# A nanobody against an RNA polymerase alpha C-terminal domain protein

Our starting design is a nanobody that sits against a largely helical surface, using all three CDR loops and some framework. Its target is an RNA polymerase alpha subunit C-terminal domain-containing protein from Paenibacillus. Every structure and outcome here is predicted by computer, and none is measured.

Target: MMMSDVSVFQPLKTNFSISSECLGKDITFLLEISGPDYDEGATLKLVNTLRRNGFSTIEDVVSVSAKRIQLLKWIGDKSFTQLLVLLKKAERN

Starting nanobody: EVQLVESGGGLVQAGGSLRLSCAASGFTVSDYVMTWYRQAPGKEREWVAAITRGGFTLYADSVKGRFTISRDNSKNTVYLQMNSLKPEDTAVYYCNVFLFDSSNYGTSYWGQGTQVTVSS

This is the structural model for those sequences.
Amino acid sequence: MMMSDVSVFQPLKTNFSISSECLGKDITFLLEISGPDYDEGATLKLVNTLRRNGFSTIEDVVSVSAKRIQLLKWIGDKSFTQLLVLLKKAERN
Amino acid sequence: EVQLVESGGGLVQAGGSLRLSCAASGFTVSDYVMTWYRQAPGKEREWVAAITRGGFTLYADSVKGRFTISRDNSKNTVYLQMNSLKPEDTAVYYCNVFLFDSSNYGTSYWGQGTQVTVSS
Repeated sequence: MMMSDVSVFQPLKTNFSISSECLGKDITFLLEISGPDYDEGATLKLVNTLRRNGFSTIEDVVSVSAKRIQLLKWIGDKSFTQLLVLLKKAERN
Repeated sequence: EVQLVESGGGLVQAGGSLRLSCAASGFTVSDYVMTWYRQAPGKEREWVAAITRGGFTLYADSVKGRFTISRDNSKNTVYLQMNSLKPEDTAVYYCNVFLFDSSNYGTSYWGQGTQVTVSS
């Protein structure tokens, strides 16, 4: 992951090649792609936190910087890391 | 072969109820997150509800308290109970699943949709 370089201040979409179809999907897509190897409870918390902070679609999430997301209330290190992993997985789909 | 077949749509007066069904084949519904989306004419497709592998349910604010997603694993079917219907609920309703293969590539599968029309 590239969160330690200068891109932390750029919109997340500059670090991920996410399709137009995926960008239009609701943030519950993060649950859909998480799969059985991921902690469903943690992914649910991530999705609920993003929605409480006004994020509805994948496009909403990737249109802001990693720095902005790290400053959201209730976002811990585990949730932020999980978001990046799931966004990387979303690129492949 | 993966298939999703929606049914149960129709014409209903405002305040009425409908139950949509999504019969799934080619995979087990309880192994995946199952979702409902809807699309009204001239609008973008809108997320409505989801049921997780563990059975937790999520709803769009516009339908909370009126719609209930559920599943019957013995019939491999997901339902959307729609109560207190409003003209704004008029749309084609789609069932959706995102499946992974053994190579970790995923694909979204959509049904053909079922029309819900709510008259005033």

Numbering runs sequentially along each chain, without an antibody scheme. In CDR1, V33 rests on the target's L31 and E32. CDR2 gathers around the target's E40 and L44, while framework W47 lies against its D26, T28 and R51. In CDR3, F98 covers the target's F29, E32, I33 and N93.

We mutate only the nanobody, comparing each variant with the template, the best design so far.

## 1. Y32N/L58N

We begin with Y32 in CDR1, which has no lasting target contact, and L58 in CDR2, which leans on the target's L44. Changing both to asparagine is computed to be strongly unfavorable. No reliable placement emerges. Losing a leucine-to-leucine contact is a plausible cause, but the pair does not isolate it.

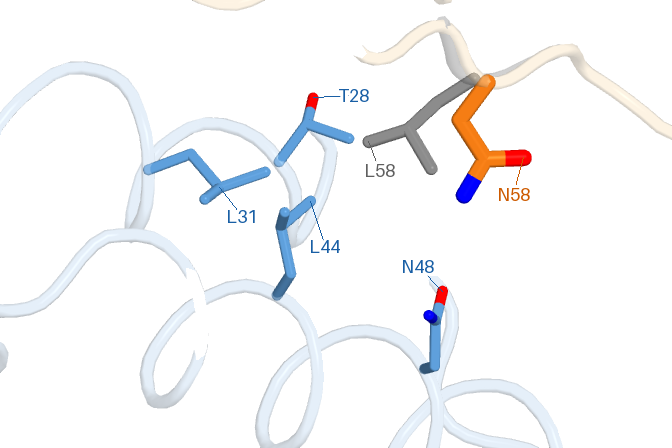
L58N overlaid on the earlier pose near target T28, L31, L44 and N48, with the old side chain gray, the new one orange and target residues blue. Here and below, any dashes link polar atoms that lie close in one sampled model; the description keeps to bonds found in a majority of the models.

## 2. F56L/S108Y

F56 in CDR2 also touches the target's L44, and S108 in CDR3 hydrogen-bonds to its K25. With leucine and tyrosine in their places, computed binding goes down. The pose is uncertain, so we cannot tell which change matters.

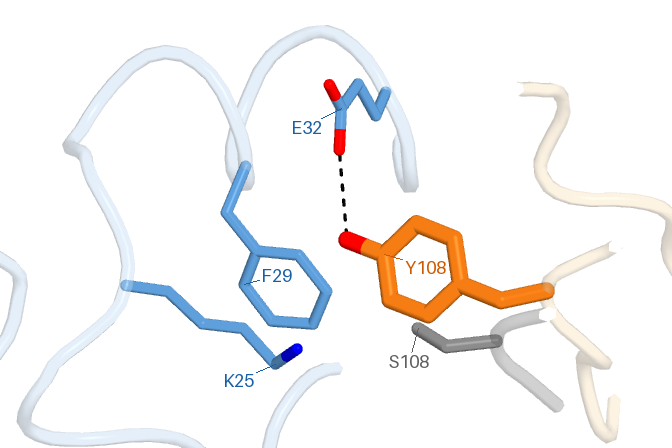
S108Y with target K25, F29 and E32.

## 3. G106V

G106 in CDR3 hydrogen-bonds through its backbone to the target's N93. Valine here is predicted to be harmless, though no improvement, so the template stays. Side-chain packing against N93 replaces the bond, and the exchange appears roughly even.

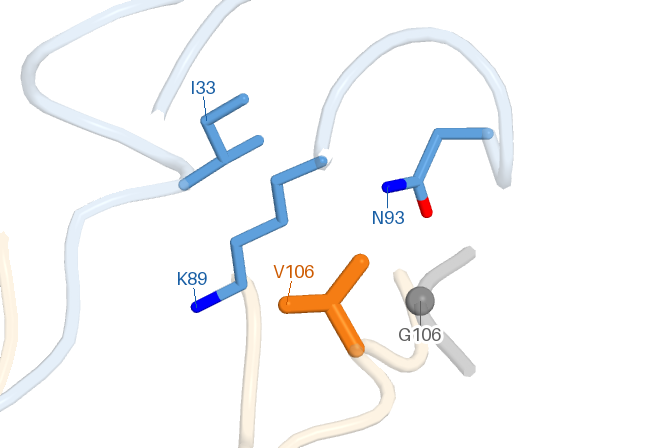
G106V with target I33, K89 and N93.

## 4. S108W

Now we change only S108, the partner of the target's K25. The predicted effect is negative, and the nanobody finds no dependable pose. Both aromatics tried here accompany a decline, suggesting that this spot suits a small polar side chain.

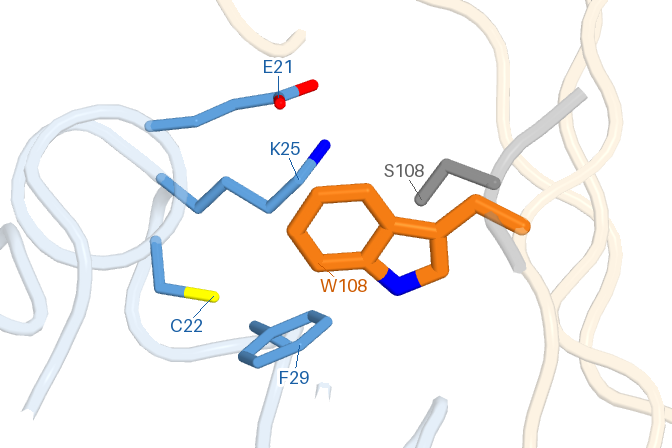
S108W with target E21, C22, K25 and F29.

## 5. V33G

Glycine removes the side chain that V33 sets against the target's L31 and E32. Computed binding goes down sharply. With no trustworthy structure to inspect, we can only infer that this small hydrophobic contact helps seat CDR1.

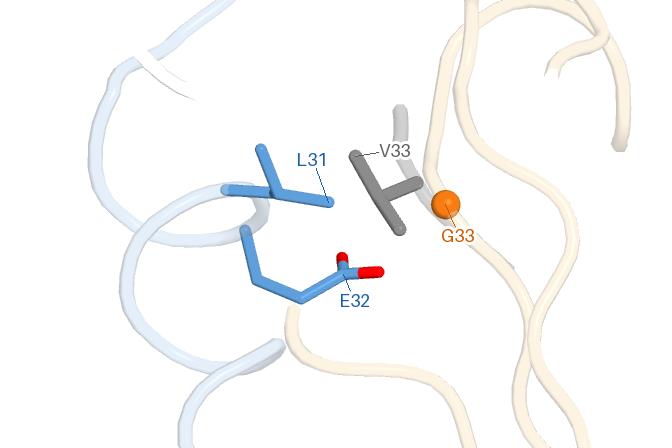
V33G with target L31 and E32.

## 6. G54R

G54 in CDR2 offers the target's E40 a backbone hydrogen bond. Arginine is computed to be strongly favorable, and this variant becomes the template. R54 keeps the bond and adds packing against E40, while the nanobody's N96 gains a hydrogen bond to the target's K25. Extra contact and a positive charge near a glutamate probably both help.

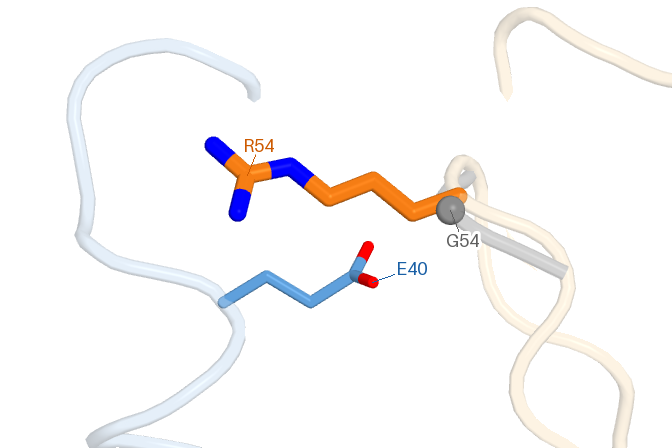
G54R with target E40.

## 7. T52K/N96Y

T52 in CDR2 both touches and hydrogen-bonds to the target's E40, and N96 in CDR3 bonds to its K25. Enlarging both is predicted to be very harmful. The complex has no clear arrangement. Either bulkier residue might disrupt a close polar fit, even though lysine's charge complements E40.

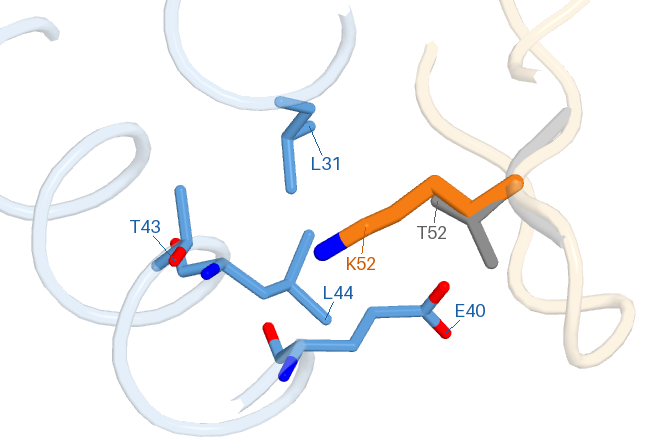
T52K overlaid on the earlier pose near target L31, E40, T43 and L44.

## 8. V33Y/T52F

Next, aromatics replace V33, against the target's L31 and E32, and T52, bonded to its E40. The predicted effect is strongly negative, with no credible pose. Crowding is possible at either site, and phenylalanine cannot supply threonine's hydrogen bond.

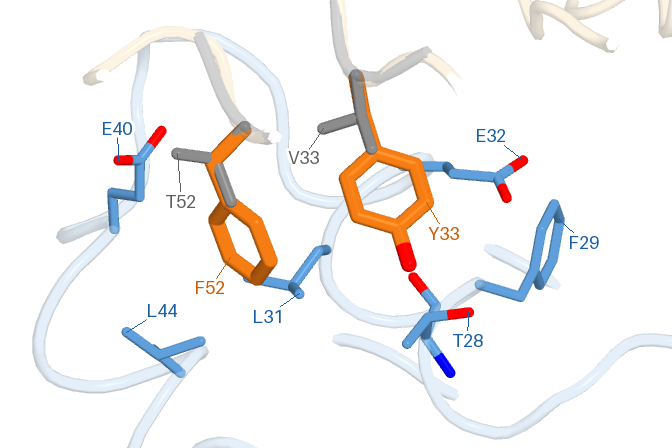
V33Y/T52F overlaid on the earlier pose near target T28, F29, L31, E32, E40 and L44.

## 9. T35Y/F56H

In the template, T35 of CDR1 hydrogen-bonds to the target's E32, and F56 meets its L44. This pair of mutations is computed to be unfavorable. H56 still reaches L44, but Y35 now lies against the target's T28 and bonds to its backbone. The nanobody's R53 and R54 lose their backbone bonds to E40, so a shift of CDR2 may outweigh the new contacts.

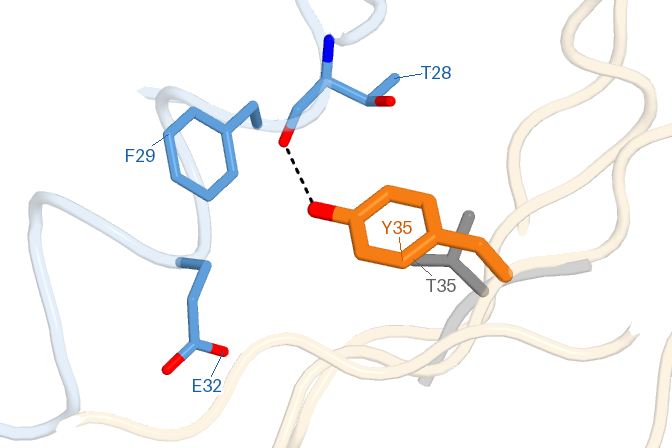
T35Y with target T28, F29 and E32.

## 10. F98K

Here lysine replaces the ring that spans the target's F29, E32, I33 and N93. Computed binding goes down. K98 retains only F29 and I33, and the bond from the nanobody's N96 to the target's K25 disappears. A flexible, charged chain probably covers this partly hydrophobic patch less well.

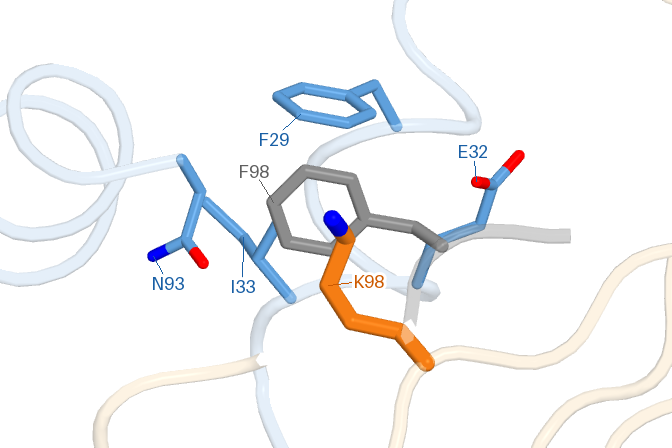
F98K with target F29, E32, I33 and N93.

## 11. F56N/F98Y

We take the same ring at F98 to tyrosine, and change F56, beside the target's L44, to asparagine. Together they are predicted to be helpful, and both enter the template. N56 keeps the L44 contact and hydrogen-bonds to the target's E40. Y98 still covers F29, E32 and I33 and now hydrogen-bonds to N93. Each adds a polar link while keeping hydrophobic contact, so either could explain the gain.

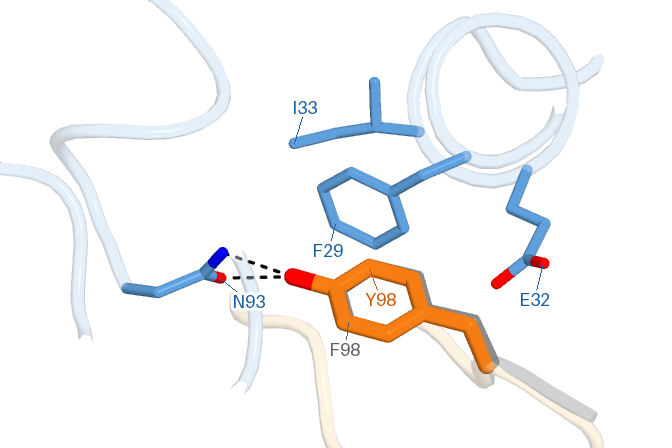
F98Y with target F29, E32, I33 and N93.

## 12. L58H/Y98Q

L58 now touches the target's L31 and L44, and Y98 lies over its F29, E32 and I33. With histidine and glutamine, computed binding goes down steeply. No convincing pose remains. Both changes bring more polar groups to hydrophobic surfaces, a likely cost that we cannot divide between them.

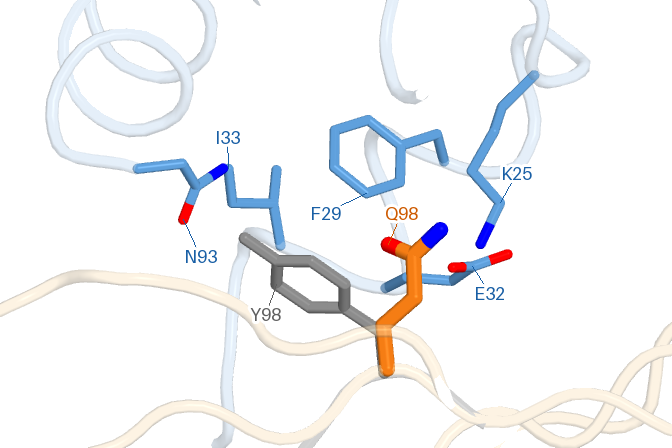
Y98Q overlaid on the earlier pose near target K25, F29, E32, I33 and N93.

## 13. N96A/Y105V

This variant shortens two CDR3 residues: N96, bonded to the target's K25, and Y105, which only grazes its R92. The predicted effect is negative. Neither replacement holds a contact, and framework Y37 loses its bond to the backbone of the target's D26. Weaker anchoring along that loop may be responsible.

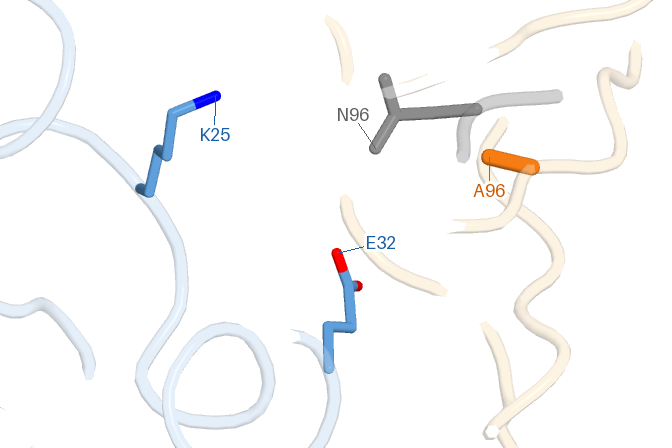
N96A with target K25 and E32.

## 14. Y32N/Y105R

Again we change Y32, which stays clear of the target, along with Y105, at the fringe near the target's R92. The combination is computed to be favorable, and both mutations carry forward. R105 settles against the target's N93, and the nanobody's R53 gains hydrogen bonds to the backbone of the target's L31 and E32. N32 makes no lasting contact, although it could act indirectly. Its presence here points to L58N as the likelier liability in variant 1.

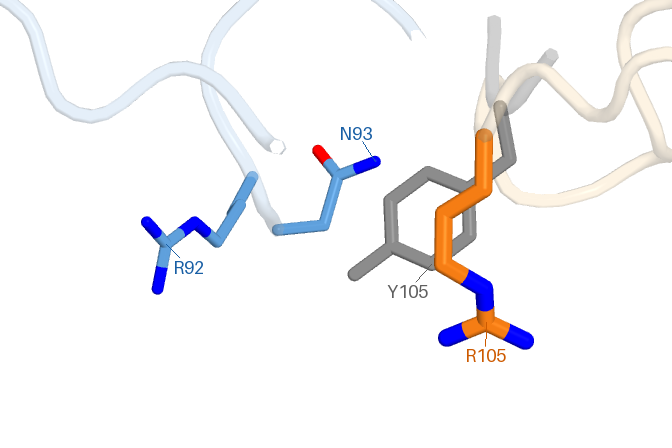
Y105R with target R92 and N93.

## 15. R53P

R53 in CDR2 makes those backbone bonds and also lies along the target's G35 and P36. Proline is predicted to be very harmful. P53 merely brushes the target's E40, and the nanobody's Y37 and N96 lose their contacts with its K25 and D26. Proline lacks arginine's reach and hydrogen-bond donors, and may also distort the loop.

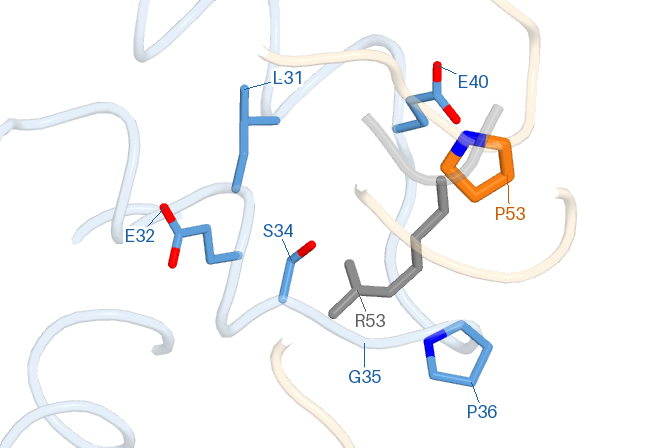
R53P with target L31, E32, S34, G35, P36 and E40.

## 16. V33N

Asparagine puts a polar group of similar size where V33 meets the target's L31 and E32. This is computed to be strongly unfavorable. N33 touches L31 and bonds to its backbone, but leaves E32, and the nanobody's R53 loses its own bond to L31. Alongside glycine and tyrosine, this suggests that the site needs a compact hydrophobic residue.

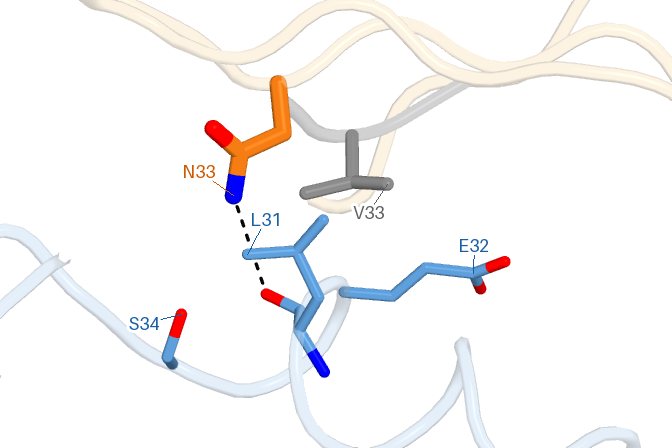
V33N with target L31, E32 and S34.

## What this target wants

The best design is variant 14, carrying Y32N/G54R/F56N/F98Y/Y105R. Its computed binding is far above that of the start, and its interface is predicted with confidence.

Final nanobody: EVQLVESGGGLVQAGGSLRLSCAASGFTVSDNVMTWYRQAPGKEREWVAAITRRGNTLYADSVKGRFTISRDNSKNTVYLQMNSLKPEDTAVYYCNVYLFDSSNRGTSYWGQGTQVTVSS

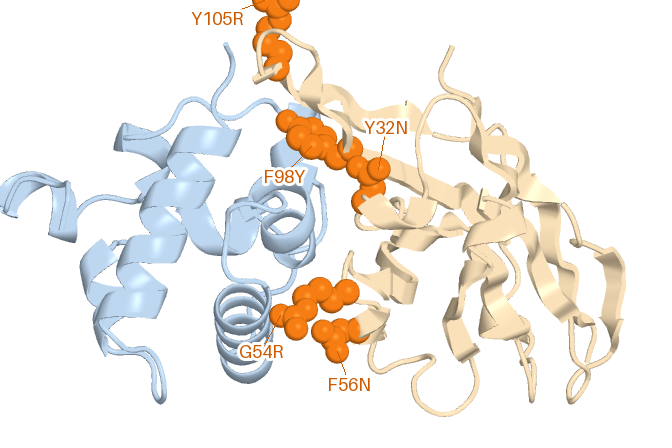
The final complex, with the target pale blue, the nanobody pale orange and side chains that differ from the start as orange spheres.

Around the target's E40, the predictions favor hydrogen-bond donors from CDR2: a small T52, N56, and above all R54, the clearest single gain. Beside them, R53 supplies a long side chain that bonds to the target's backbone at L31 and E32.

On the hydrophobic surfaces, they favor a compact V33 against the target's L31, an aromatic at 98 over its F29 and I33, and probably leucine at 58 against its L44. At the edges, they favor keeping N96 and S108 small and polar, near the target's K25 and E21. R105 near its N93 and N56 both arrive in paired changes, so their individual value is less certain.

The predictions argue against glycine or asparagine at 33, proline at 53, lysine at 98 and tryptophan at 108. On evidence from paired mutations only, they also discourage bulk at 33, 35, 52 and 96, and polar replacements at 58.